# A nanobody against a DUF6894 protein, edit by edit

The target was a DUF6894 domain-containing protein from the Rhizobium/Agrobacterium group. Its site combined one face of a helix, neighboring strands bearing hydrophobic side chains, and an acidic loop.

Target sequence: MTEFYFNIVTAAGTILDDEGTDLRDLDIAQTQAVKDVRALMSDAILGGRDISGRVVEICDSSGEVLRTVPFMDTFTRES

Starting nanobody: QVQLVESGGGLVQAGGSLRLSCAASGSTSSIRNMGWYRQAPGKQRELVAAISRRGLPLYADSVKGRFTISRGNAKNTVYLQMNSLSVEDTAVYYCAAATSPILWRMLARSAVDYWGQGTQVTVSS

Predicted complex (target, then binder):
Amino acid sequence: MTEFYFNIVTAAGTILDDEGTDLRDLDIAQTQAVKDVRALMSDAILGGRDISGRVVEICDSSGEVLRTVPFMDTFTRES
Amino acid sequence: QVQLVESGGGLVQAGGSLRLSCAASGSTSSIRNMGWYRQAPGKQRELVAAISRRGLPLYADSVKGRFTISRGNAKNTVYLQMNSLSVEDTAVYYCAAATSPILWRMLARSAVDYWGQGTQVTVSS
């Protein structure tokens, strides 16, 4: 188990995760972040807002960014 | 199973205050985040405020500075102090609880696992 921190970078600034979550590994952390991001975008679309320009930064306890998850990368656009 | 019971709603004049309470019962150790949503007639249910396991709050822009969310010592009760109420705050207020989200500060509606019955808040001019 490792503690991960999930910051959200927005146009207005970064929303810091100062609580953290114990997860097995970084791949699980990314999978959970993708699930949450899709939920957030679904809510935003219902409200007529596009938040797909945001990014999740998955960080360790020192604040080092281990992986990024752009909201745009969590779904596939129809071509 | 978790049950959420709201109380404290009612009728209040503009500029007034109300305090909402929500008590959780059942398998409450699984709850990570709690919060309040509201739904006005003809509108979508929207986030008002959320609070983490550590008691760290998040507010919708429309209520910042007027509303305060807090969590009781046992972490099974949340409160919403609503000050400087206006007619735009008229809605049914729902307590919400979630067990799995890791983006704790952003309590997405679709990530809510348990909803209360709702309590009516009516603000008269």

All structures and changes in binding described here came from computation, not experiment. Each variant was built on the best design so far, the incumbent, and compared with it. Edits always refer to nanobody residues.

## CDR3 and the edge of the acidic loop

W104N, in CDR3, left predicted binding about the same. The tryptophan had rested against target D17, whereas asparagine only grazed D17 and E19. The large ring seemed dispensable in this pose, but the starting design remained the incumbent.

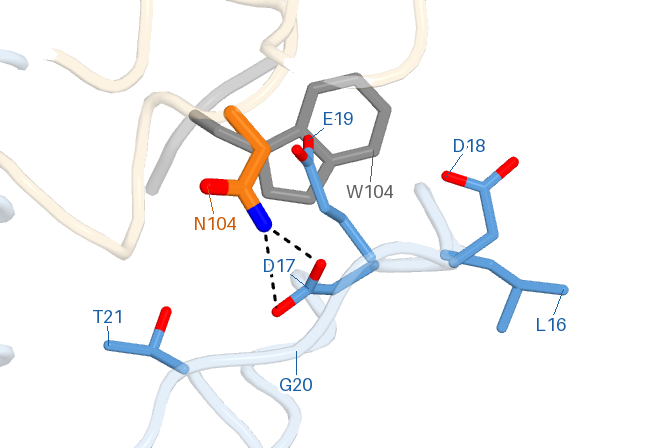
W104N beside target D17 and E19, with the old side chain gray, the new one orange and target residues blue. The close-ups each come from a single predicted structure, whose polar contacts are dashed; the text follows the consensus of the predictions, so the two can differ.

W104R was disfavored by the calculation. Arginine might seem a natural partner for target D17, yet the variant had no reliable placement on the target, so contacts could not explain the loss.

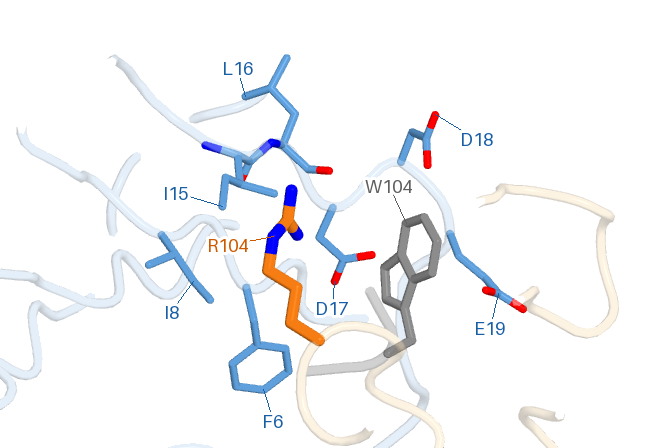
W104R laid onto the incumbent's pose, near target I15, D17 and E19.

Combining R32S in CDR1, R54H in CDR2, and W104Y and M106Y in CDR3 weakened predicted binding. In the incumbent, binder R54 had hydrogen-bonded to the backbone of target D18, and binder M106 had nestled against target I8 and L40. No dependable pose emerged, and no single edit could be blamed.

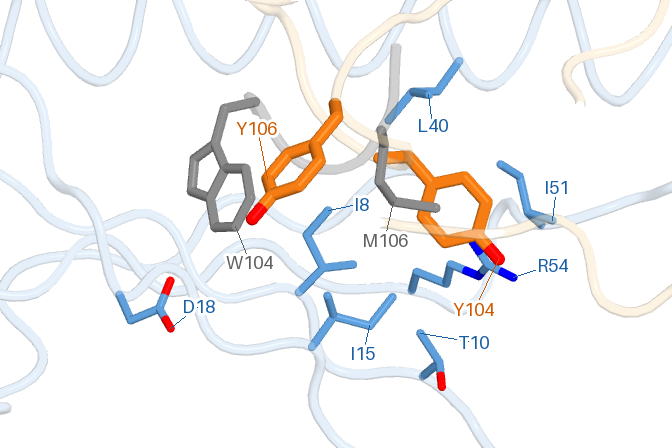
W104Y and M106Y overlaid on the incumbent's pose, with target I8, I15 and L40.

With R53M in CDR2 and I102L, W104Q and R109T in CDR3, the nanobody was less likely to bind, by the model. Methionine could not keep binder R53's salt bridge to target E19, and binder I102 and R109 had both touched the target helix. With four edits and an uncertain pose, the cause stayed open.

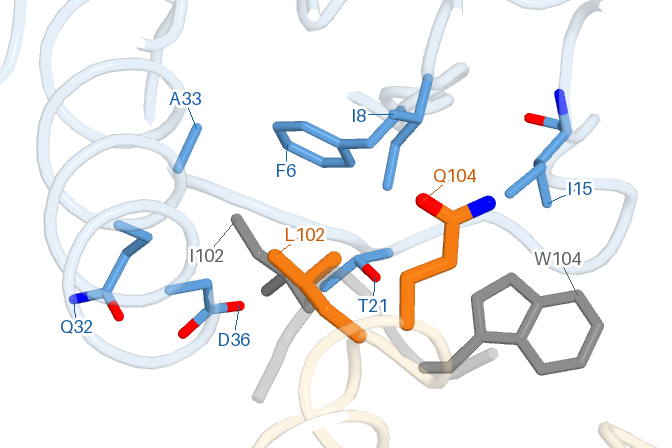
I102L and W104Q overlaid on the incumbent's pose, with target F6, Q32 and D36.

Predicted binding was weaker with W104K. Lysine replaced the ring beside target D17 and, like arginine, gave no trustworthy pose. Since neutral asparagine had been tolerated, a long, positive side chain appeared unsuitable here despite the nearby acids.

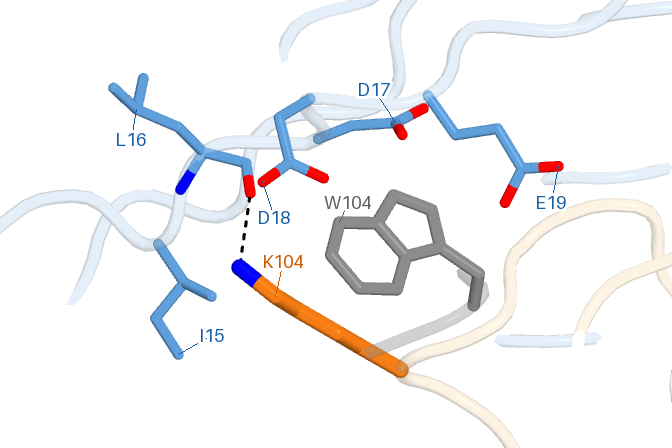
W104K near target D17, D18 and E19.

## The helix, the strands and the CDR2 rim

The CDR3 edits P101Y, I102S, A108Y and S110M together made little difference to predicted binding. The pose shifted: binder Y101 lay against target T21, and binder S102 traded isoleucine's packing on target F6 and Q32 for a hydrogen bond to D17. Binder Y108 kept alanine's contacts with target A39 and L40 and hydrogen-bonded to D36, while binder M110 found no steady partner. Gains may have offset losses, and the edits were not kept.

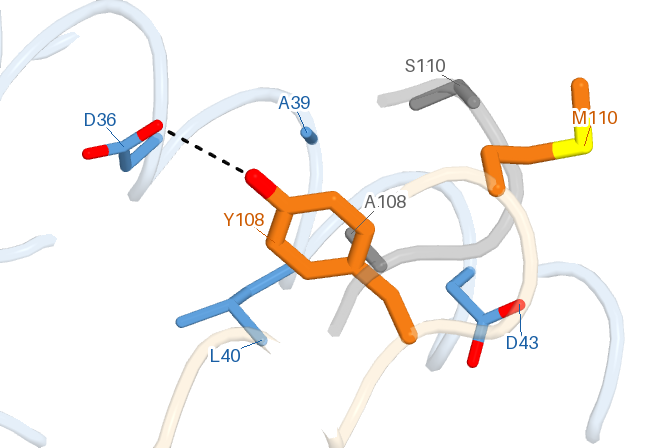
A108Y and S110M with target D36, A39, L40 and D43.

L103N was neither favored nor disfavored by the calculation. This CDR3 leucine had touched target F6, I8 and D36, while asparagine merely brushed D17. New contacts elsewhere, including a salt bridge from binder R54 to target E3, may have compensated. The incumbent stayed.

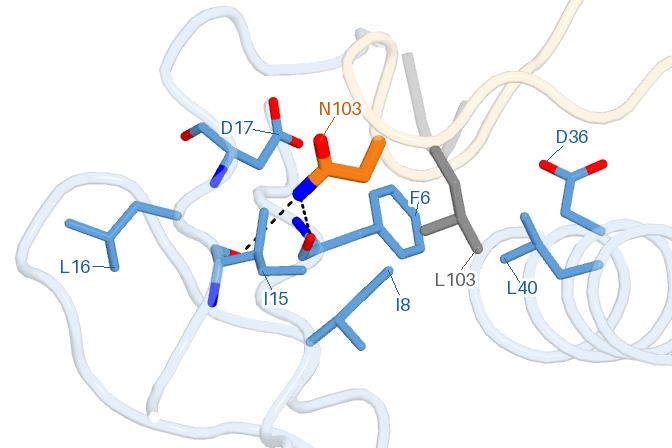
L103N among target F6, I8, D17 and D36.

In CDR2, S52G left the nanobody about as likely to bind, by the model, and was not retained. Removing the hydroxyl cost a hydrogen bond to target E19, but binder R54 bonded to that residue's backbone and binder L56 settled against target D18. CDR2 apparently had more than one way to hold the acidic loop.

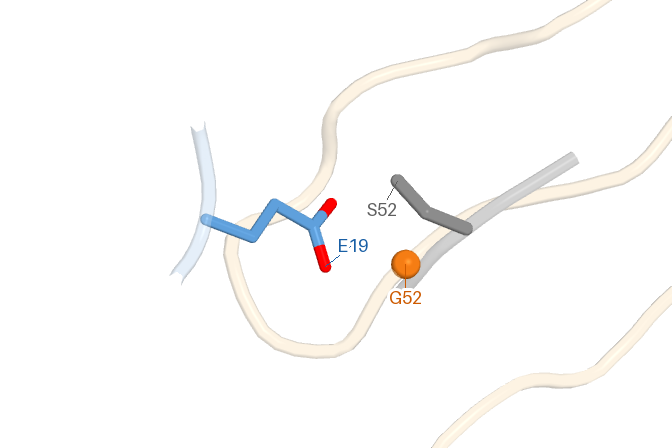
S52G beside target E19.

The calculation disfavored M106P in CDR3. Methionine had covered the hydrophobic target residues I8 and L40, and the proline variant could not be placed reliably. Proline has less reach and restricts the backbone, so either lost packing or a distorted loop could have been responsible.

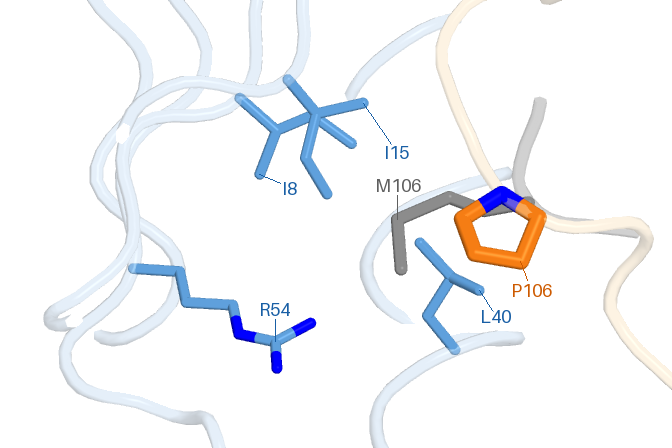
M106P laid onto the incumbent's pose, near target I8, I15 and L40.

L103D weakened predicted binding and left the pose uncertain. It put an acid where leucine had met target F6, I8 and D36. Because similarly sized asparagine had been tolerated, the likelier problem was negative charge in a hydrophobic spot beside another aspartate.

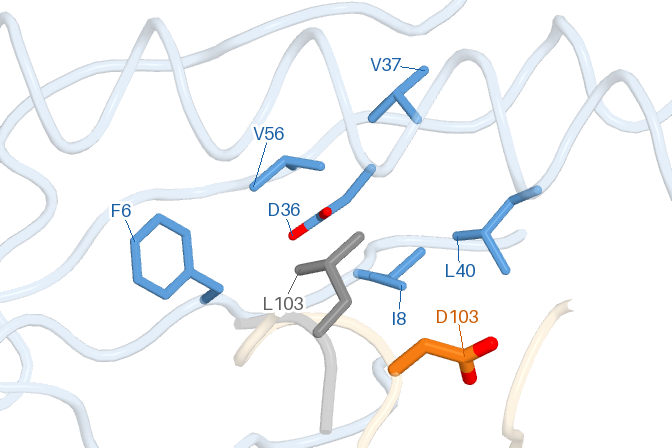
L103D among target F6, I8, D36 and L40.

I102F brought no clear change in predicted binding. Like isoleucine, the ring lay against target F6 and Q32, but it packed against D36 in place of the earlier backbone hydrogen bond. As the pose shifted, binder W104 took over from L103 against target F6. Extra bulk seemed only to redistribute contacts, and the starting design was still the incumbent.

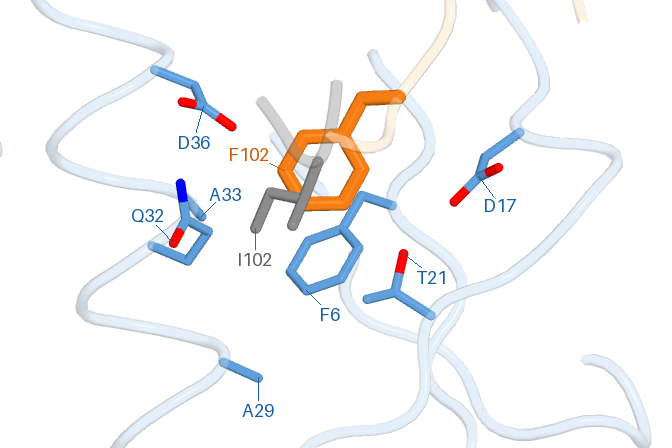
I102F with target F6, Q32 and D36.

## Around target E19 and D36

R53S, in CDR2, made predicted binding much stronger and gave a new incumbent. Arginine's packing and salt bridge with target E19 became a serine hydrogen bond. The pose shifted, with binder S52 switching from target E19 to D18, binder L56 meeting target L16 and D18, and binder L103 leaving target F6 and D36. A shorter side chain may have let CDR2 fit the loop better. Similar rearrangements had earlier brought no gain, however, so these contacts alone did not explain it.

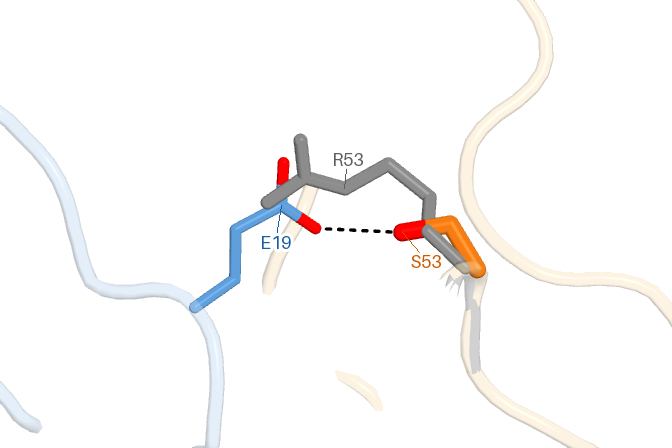
R53S beside target E19, with the old binder laid onto the new pose.

Added to that design, I102R was favored by the calculation and carried forward. In the shifted pose, this CDR3 isoleucine had touched target F6 and D17. Arginine kept both contacts and added hydrogen bonds to target T21 and Q32 and a salt bridge to D36. Its hydrocarbon stem probably suited the aromatic ring, while its charged tip suited the polar surroundings.

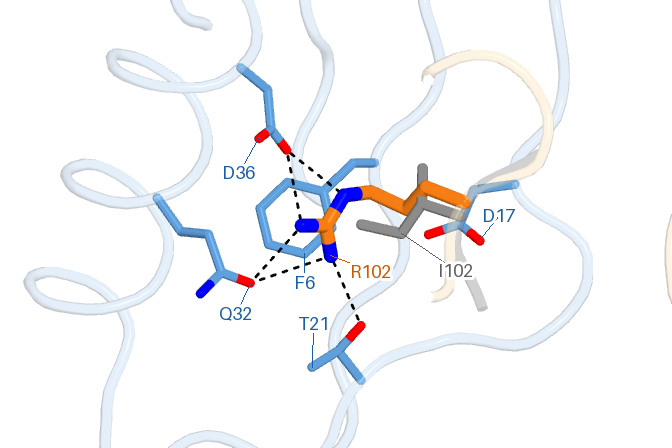
I102R among target F6, D17, T21, Q32 and D36.

Predicted binding held steady with S53H, so serine stayed. Histidine lost the hydrogen bond and only skimmed target E19. That suggested the earlier gain owed more to removing arginine than to serine's particular bond.

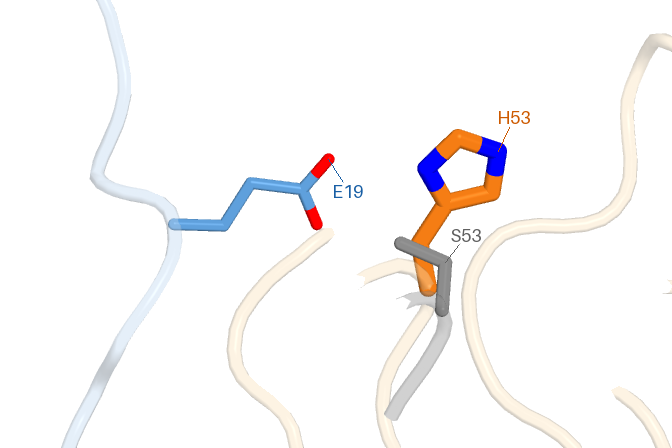
S53H beside target E19.

## Across CDR2 and CDR3

R54M in CDR2, with P101L, R102S and L107V in CDR3, made the nanobody far less likely to bind, by the model. No reliable pose remained. Binder P101 and L107 had made only glancing contacts, whereas binder R54 had held the acidic loop and R102 had linked target F6, T21, Q32 and D36. Losing that network was a plausible cause, though no edit was isolated.

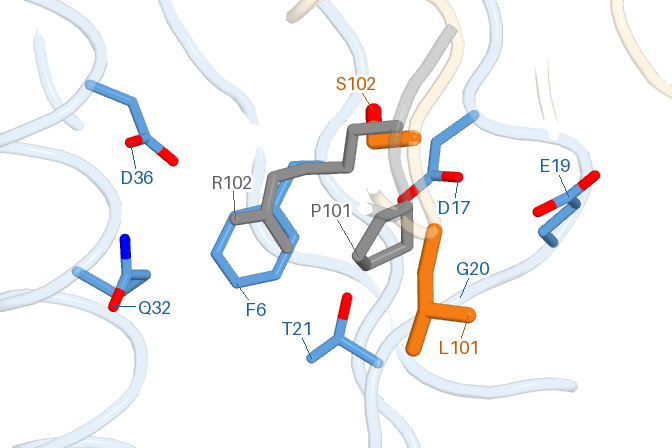
R102S and P101L with target F6, E19, T21, Q32 and D36.

R54K and L56G in CDR2, with S100R and A111S in CDR3, strengthened predicted binding, and all four were kept. Binder K54 lay along target D18 and E19 without arginine's hydrogen bond, while binder G56 replaced leucine's packing on target D18 with a backbone hydrogen bond. Binder S111 just reached target A39, and binder R100, like the serine before it, had no steady contact. Glycine's flexibility or the added positive charge may have helped, but the credit belonged to the set.

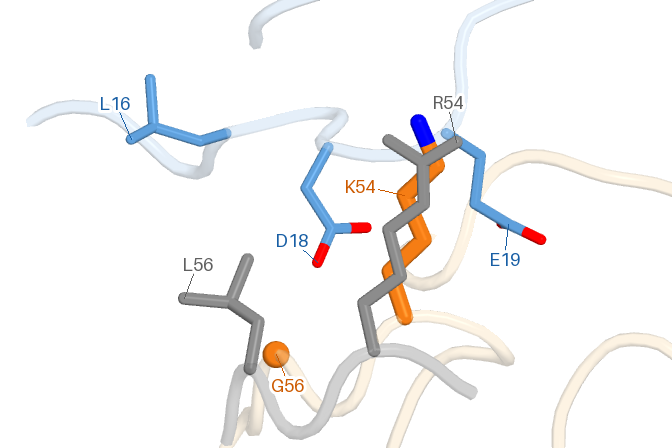
R54K and L56G with target L16, D18 and E19.

## The whole interface

That variant was the best overall, with far stronger predicted binding than the start. It carried R53S, R54K, L56G, S100R, I102R and A111S.

Final nanobody: QVQLVESGGGLVQAGGSLRLSCAASGSTSSIRNMGWYRQAPGKQRELVAAISSKGGPLYADSVKGRFTISRGNAKNTVYLQMNSLSVEDTAVYYCAAATRPRLWRMLARSSVDYWGQGTQVTVSS

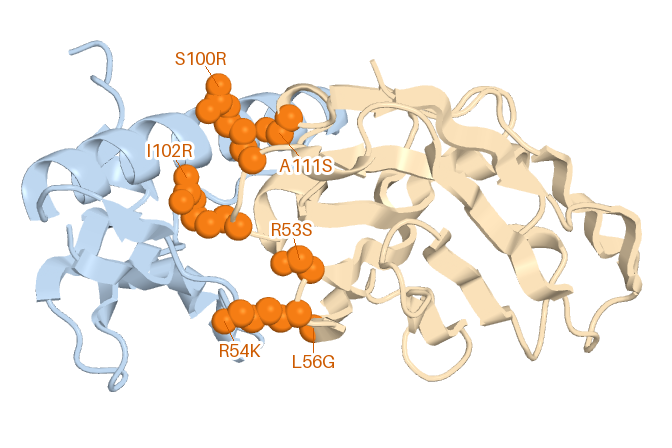
The final complex, with the target pale blue, the binder pale orange and side chains that differ from the start as orange spheres.

Along the target's acidic loop, the predictions favored a compact, polar CDR2. Binder S52 and the G56 backbone hydrogen-bonded to target D18, binder S53 bonded to target E19, and binder K54 lay across both acids. Position 53 accepted serine or histidine in preference to arginine. From CDR1, R32 added a salt bridge to target E19.

Across the strands and helix, the calculation favored hydrophobic packing bordered by well-placed positive charge. Binder R102 reached from target F6 to D36, while binder R105 and R109 formed salt bridges to target D36 and D43, respectively. Binder A108 sat against target A39 and L40. Binder W104 ended up among target F6, I8, I15 and L40, suggesting a place for a large aromatic, although it was never edited in that pose.

Charge had to fit its surroundings. In the starting design, the predictions argued against arginine or lysine at binder position 104, aspartate at 103 and proline at 106. Even on this acidic target, they favored removing one arginine and adding another where both its stem and its tip had partners.